Designing a minibinder against an Oikopleura dioica chitinase

The target is a chitinase from Oikopleura dioica, possibly just one domain of it: MKVLALCGTVALSQTTGEVFETTTVNPFPHDPVAMQFCESGCAGTDYEDPAGHCFDGFYPYPDECSKYIVCWDGGLFGDAFDCAGGLVWNQRYFICDWPYNLSEDHPCYSS

The starting design is a 65-residue minibinder: SKALRFMKAVLPFLKRQLRYVKEQGEENGLPPEEVEEIVEEIKEQIEEMRENIEDYEEWLRRRRR

Modelled complex:
Amino acid sequence: MKVLALCGTVALSQTTGEVFETTTVNPFPHDPVAMQFCESGCAGTDYEDPAGHCFDGFYPYPDECSKYIVCWDGGLFGDAFDCAGGLVWNQRYFICDWPYNLSEDHPCYSS
Amino acid sequence: SKALRFMKAVLPFLKRQLRYVKEQGEENGLPPEEVEEIVEEIKEQIEEMRENIEDYEEWLRRRRR
Repeated sequence: MKVLALCGTVALSQTTGEVFETTTVNPFPHDPVAMQFCESGCAGTDYEDPAGHCFDGFYPYPDECSKYIVCWDGGLFGDAFDCAGGLVWNQRYFICDWPYNLSEDHPCYSS
Repeated sequence: SKALRFMKAVLPFLKRQLRYVKEQGEENGLPPEEVEEIVEEIKEQIEEMRENIEDYEEWLRRRRR
């Protein structure tokens, strides 16, 4: 899994940026990167749903090997989580994993 | 609420993550101390999520009064 599946969304979020101020009703911390990713970060990929959001599921966090994103409710809801104990996100198996279990060409691989 | 359903949907994943770490530690003969540190951290993540769910449910109850 490469960061490329994630990078295009930040630019797109800047062009639509008014909606997120209405999320103040939610009293719990949320990650603005994850929210933006779930809204438009899957554009042009097999993870894109018919409404243009990410399908519900788990995704890599942009530029951080030790985090992952969860999208929910048709991609309208999202948050970020940390992998425990120095583990890194393995998108192939949808799990936090040891870096040596990733493919050798993965940017988060480590032997 | 949708936030609540979201938090409750993550719990099964965290439990699967816990099981995976235990199984990998046993299968690959990893140092028990390393595996246990990761296991305890995942248990803390599970408990934190349970607490967040309880706090959010309490917040919702106060809004409805």

The binder is two helices joined by a loop. Along the first, F6 meets target V70 and W72, F13 lies against an aromatic patch, and R16, Q17 and Y20 hydrogen-bond to the target's F94–D97 strand. Residues around the turn gather at target W98, and the second helix runs back past target A84 toward F28.

All structures and binding effects here are computed, not measured. Each variant mutates the template, meaning the best binder so far, and replaces it only if predicted to be better.

1. K2→H comes with Q17→D. K2 grazes target D73, while Q17 rests on target I95 and C96 and hydrogen-bonds to the latter's backbone. Against the template, the pair is predicted to make a poorer binder. The pose shifts, H2 meets target D73 and F77, and D17 keeps only target I95. Aspartate is shorter and has no amide, which may explain the missing hydrogen bond.

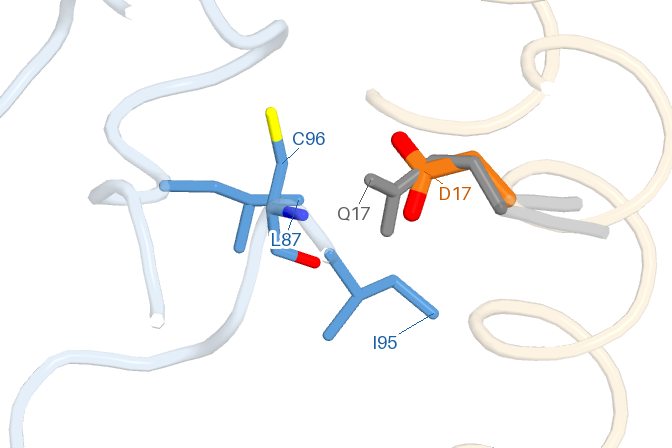
Q17→D, with the old side chain gray, the new one orange, and target L87, I95 and C96 blue. Dashes in these pictures mark polar contacts in a single prediction; some don't hold up in repeat predictions, and the text doesn't count them.

2. A3→W and V21→Y enlarge two residues: A3 has no steady partner, and V21 touches target W98. The change is predicted to hurt binding badly. W3 reaches target F28 and W72, and Y21 hydrogen-bonds to the target's C96 backbone, but the binder moves and R16 and Q17 lose their backbone bonds. The added bulk may push the helix out of register.

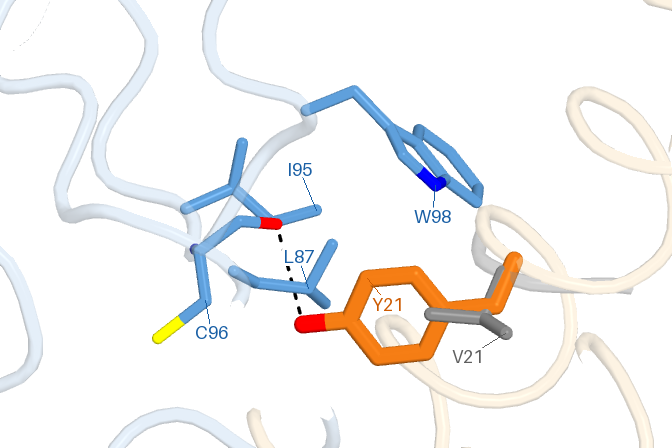
V21→Y near target L87, C96 and W98, with the old binder laid onto the new pose.

3. F6→M alters the contact with target V70 and W72, and L30→V the loop's contact with target W98. Once both are made, the binder is expected to grip more tightly, and this becomes the template. Both positions keep their partners, while V10 gains target F58 and F13 gains target I95. Slimmer side chains may let the helix settle, though neither mutation can be credited alone.

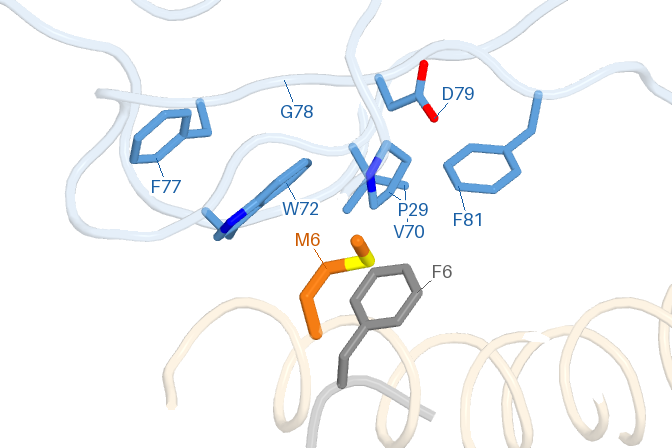
F6→M among target V70, W72 and F81.

4. G25→M is paired with E41→T. G25 only skims target W98; E41 lies on target A84 and hydrogen-bonds to the target's G85 backbone. The predicted result is a far poorer binder. M25 leans on target W98, but T41 loses the hydrogen bond, and distant K2 loses a salt bridge to target D73. Threonine may be too short, or methionine may disturb the fit.

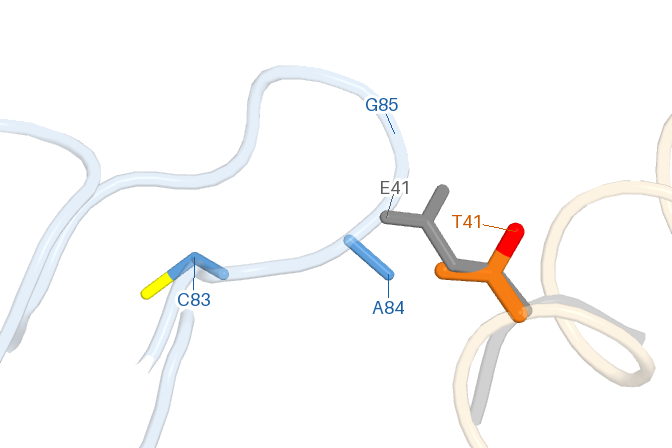
E41→T beside target C83, A84 and G85.

5. F13→N replaces the ring lying against target F58, Y68, W89 and I95, and I42→F enlarges a neighbor of target A84. The change hurts predicted binding severely. Of those four partners, N13 keeps only F58, though it adds a hydrogen bond to the target's F94 backbone. F42 stays on target A84. The new bond probably cannot repay the lost aromatic packing.

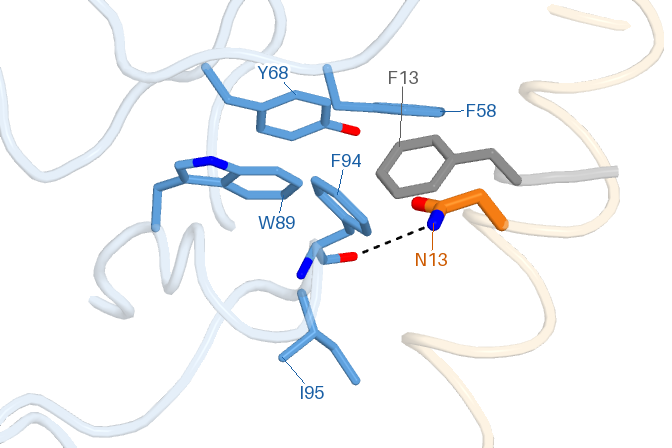
F13→N facing target F58, Y68, W89, F94 and I95.

6. F13→D changes the same ring, alongside R62→A at a residue that brushes target L6. With both made, the binder is expected to hold more loosely than the template. D13 touches only target F58, and A62 has no lasting contact. Both polar replacements at position 13 abandon most of the patch, suggesting that it needs a large hydrophobic partner.

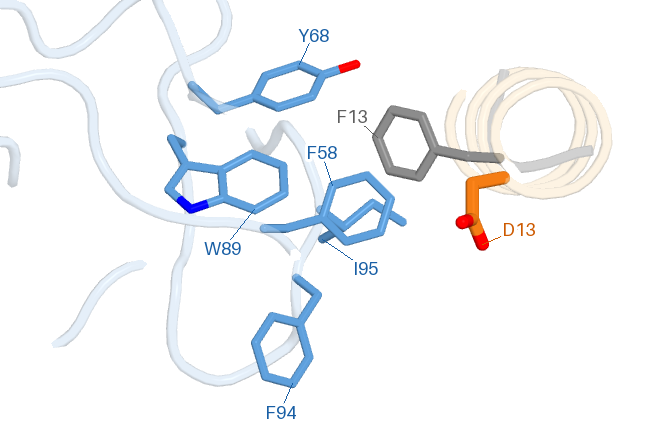
F13→D facing target F58, Y68, W89 and I95.

7. A3→Y comes with N28→Q. In this template A3 touches target F28, while binder N28 hardly reaches target Y100 and N101. The pair is predicted to give a better binder and is carried forward. Y3 spreads over target F28, H30 and W72. Q28 meets target W98 and hydrogen-bonds to target Y100 and N101, plausibly thanks to its extra methylene. Either mutation could supply the gain.

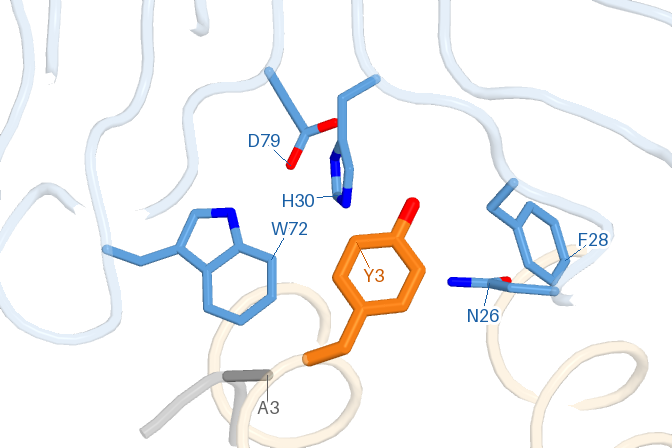
A3→Y near target F28, H30 and W72.

8. Q17→F and I42→F introduce two rings, replacing the amide bonded to the target's C96 backbone and the isoleucine on target A84. Modelled binding suffers greatly. F17 reaches target Y68 and W89, and F42 adds target L87 and C96, but the backbone bond disappears and F13 loses target Y68. The rings may crowd an already well-fitted region.

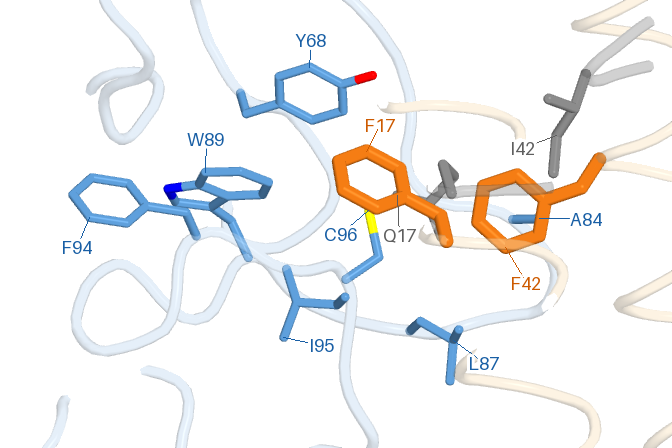
Q17→F and I42→F among target Y68, A84, L87, W89 and C96.

9. K2→P removes a lysine that touches target W72 and forms a salt bridge with target D73; E51→Q changes a residue just grazing target M1. The binder is now expected to grip more tightly, and it becomes the template. The pose shifts, with P2 against target D73 and Q51 free of steady contacts. The contacts do not explain the gain, though proline often suits the start of a helix.

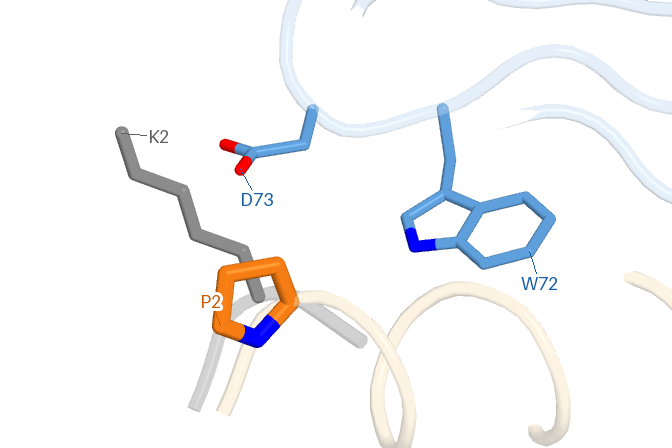
K2→P beside target W72 and D73.

10. W59→R and R65→Q alter two residues with no steady target partner in the template. They are predicted to leave binding essentially unchanged. Neither replacement engages the target. The binder shifts, with Y3 trading target F28 for H30 among other exchanges, so gains and losses may cancel.

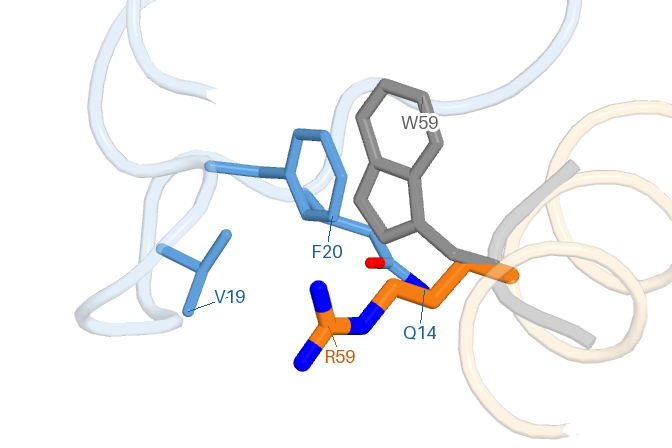
W59→R near target Q14, V19 and F20, with the old binder laid onto the new pose.

11. E47→R and E48→D change second-helix residues that make no regular contact with the target. The change is computed to be neutral. The new side chains also stay clear, which probably explains why even a charge reversal is tolerated.

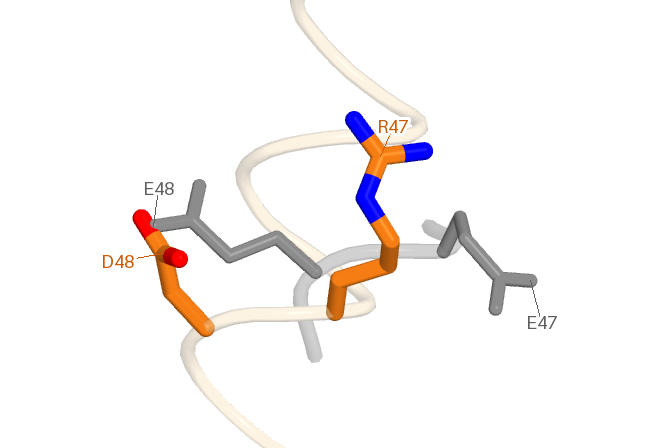
E47→R and E48→D, with no target residue close enough to draw.

12. Y56→E removes a ring from target F28, and R64→A trims an unengaged arginine. With both made, the binder is expected to grip about as tightly as the template. Neither new residue has a steady partner, so the Y56 contact appears dispensable.

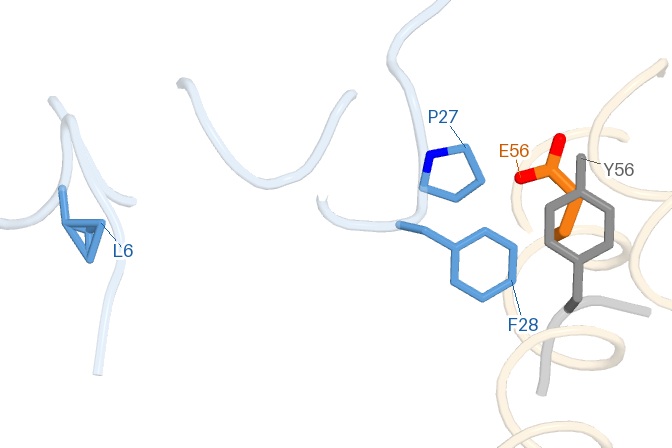
Y56→E near target L6, P27 and F28.

13. Y56→E is now combined with W59→R, replacing both the ring on target F28 and the unpartnered tryptophan. The prediction is an equally good binder. E56 and R59 only brush target F28, R5 gains a salt bridge to target D73, and M6 loses target V70. These two aromatics seem to contribute little.

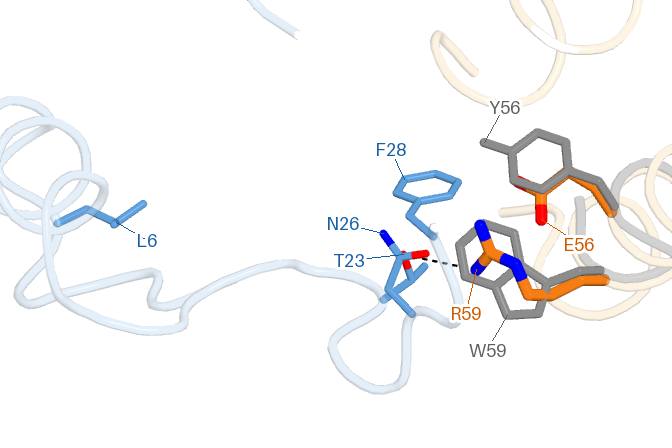
Y56→E and W59→R near target T23, N26 and F28.

14. Y3→M and Y20→M replace two tyrosines. Y3 covers target F28, P29 and W72; Y20 lies on target I95 and D97, hydrogen-bonding to the aspartate. The change is predicted to hurt binding. In a shifted pose, M3 loses target F28 and M20 keeps only target I95. Methionine offers neither a flat ring nor a hydroxyl, so either site could be responsible.

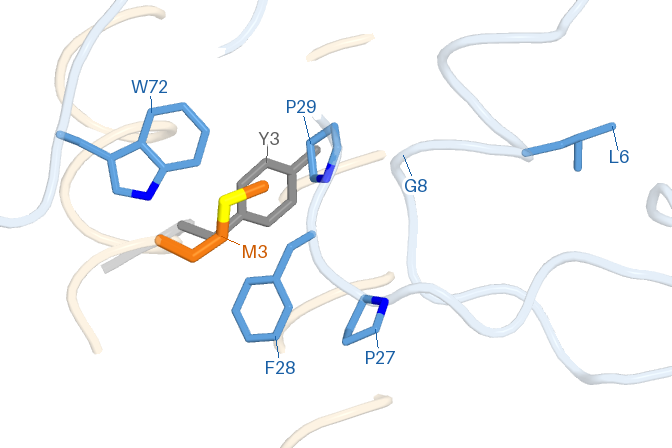
Y3→M among target F28, P29 and W72.

15. I42→V shortens the residue on target A84, and R63→A removes an arginine salt-bridged to target E21. The modelled grip stays about as tight as the template's. V42 scarcely reaches its partner, the bridge is gone, and V21 loses target W98. A peripheral salt bridge may be worth little when water competes for both charges.

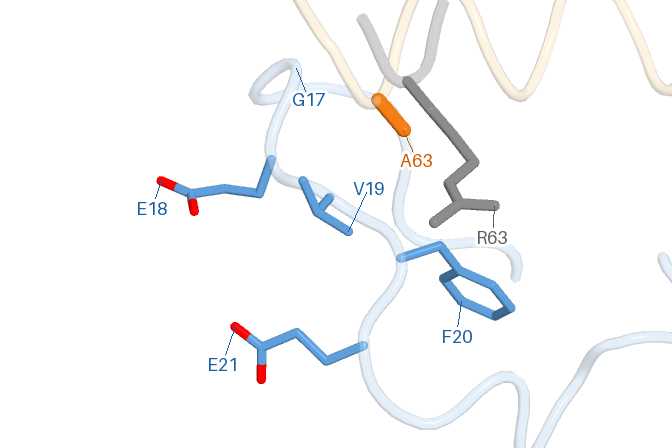
R63→A near target E18, F20 and E21.

16. Q24→M, at a residue resting on target W98, accompanies I42→V beside target A84. Against the template, the binder is predicted to be no better or worse. M24 stays on the tryptophan, and V42 again makes only glancing contact. Position 24 may mainly supply a side chain to lie along the ring, which either residue can do.

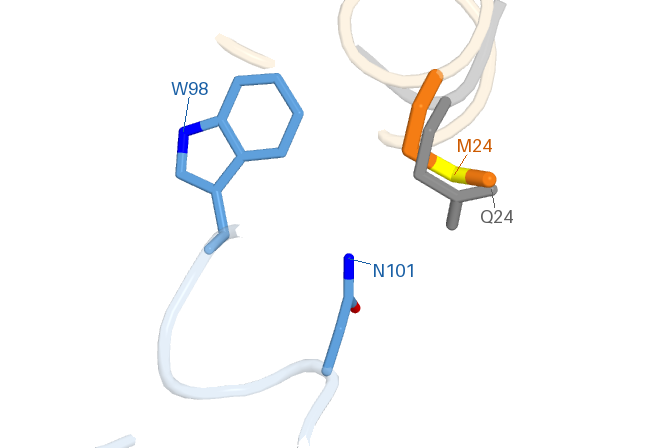
Q24→M beside target W98 and N101.

17. P2→A changes the residue against target D73, and N52→D one with no stable contact. The change is neutral for predicted binding. A2 keeps the same partner and D52 remains unengaged, suggesting that proline itself is not essential at position 2.

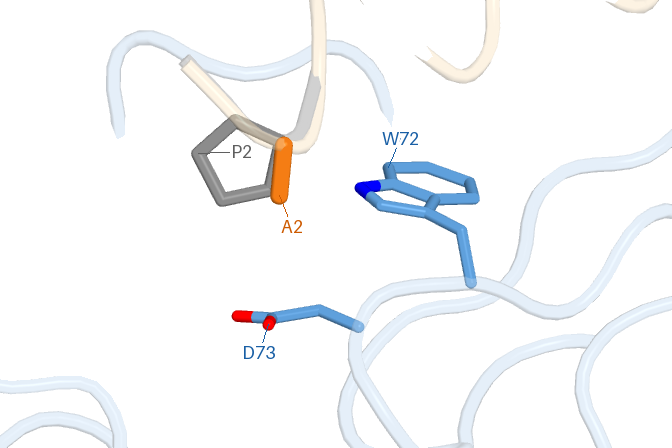
P2→A beside target W72 and D73.

18. I42→N and Q45→I swap polarity at two sites: I42 touches target A84, and Q45 hydrogen-bonds to the target's D82 backbone. Once both are made, the binder is expected to grip far more loosely. Both new residues merely graze the target, and the bond is lost. Since valine loosens the position 42 contact without evident cost, losing Q45 is a likely cause, though a polar N42 may also destabilize the binder.

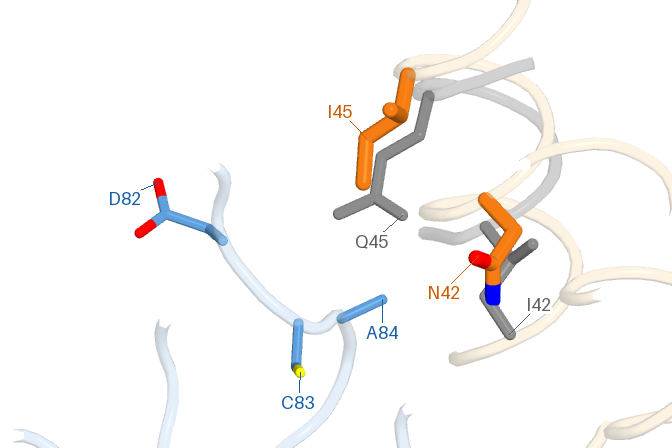
I42→N and Q45→I along target D82, C83 and A84.

19. M7→V changes a residue now without a steady partner, and R16→Y replaces the arginine bonded to the target's F94 backbone. The change is predicted to weaken binding. Y16 lies on target I95 without that bond, V7 remains unengaged, and Y3 loses target W72. The missing bond may matter, as may valine's poorer fit in helices.

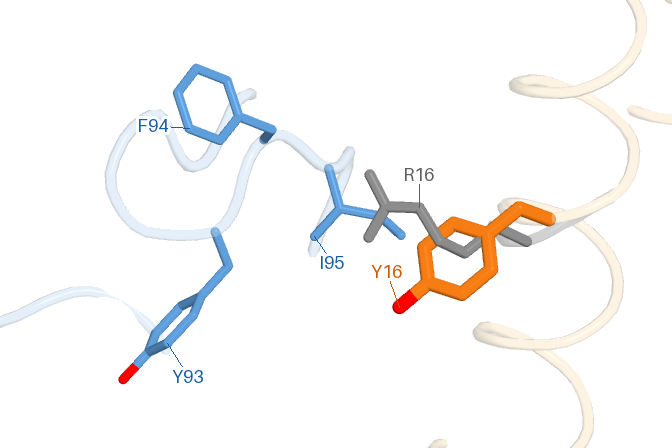
R16→Y near target Y93, F94 and I95.

The best design overall is variant 9, which carries K2→P, A3→Y, F6→M, N28→Q, L30→V and E51→Q. It is predicted to bind far better than the start, with a confidently modelled interface.

Its sequence is: SPYLRMMKAVLPFLKRQLRYVKEQGEEQGVPPEEVEEIVEEIKEQIEEMRQNIEDYEEWLRRRRR

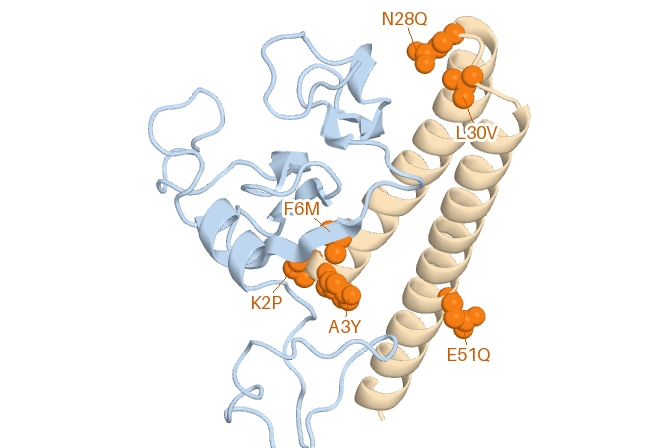
The final complex, with the target pale blue, the binder pale orange, and side chains that differ from the start as orange spheres.

What does this target want? Because the mutations come in pairs, preferences at single positions are inferences. The predictions favor a first helix with a large hydrophobic ring at 13 for target F58, Y68, W89 and I95, tyrosine at 3 for target F28 and W72, and flexible methionine at 6. Around target W98, they favor modest aliphatic residues, as in binder V21, V30 and the unvaried I38.

They also favor polar side chains long enough to reach the target's backbone: binder R16, Q17, E41 and Q45 bond to target F94, C96, G85 and D82, respectively. Every variant that replaces one of these fares worse. Binder Y20 adds a hydrogen bond to target D97, and Q28 extends the interface to target Y100 and N101.

There is more freedom at binder position 2, where proline and alanine both serve, at 24, and at the positions tested from 47 onward. The predictions argue against small polar residues at 13, bulky rings at 17, 21 or 42, and trading a hydrogen bond to the target's backbone for extra hydrophobic contact.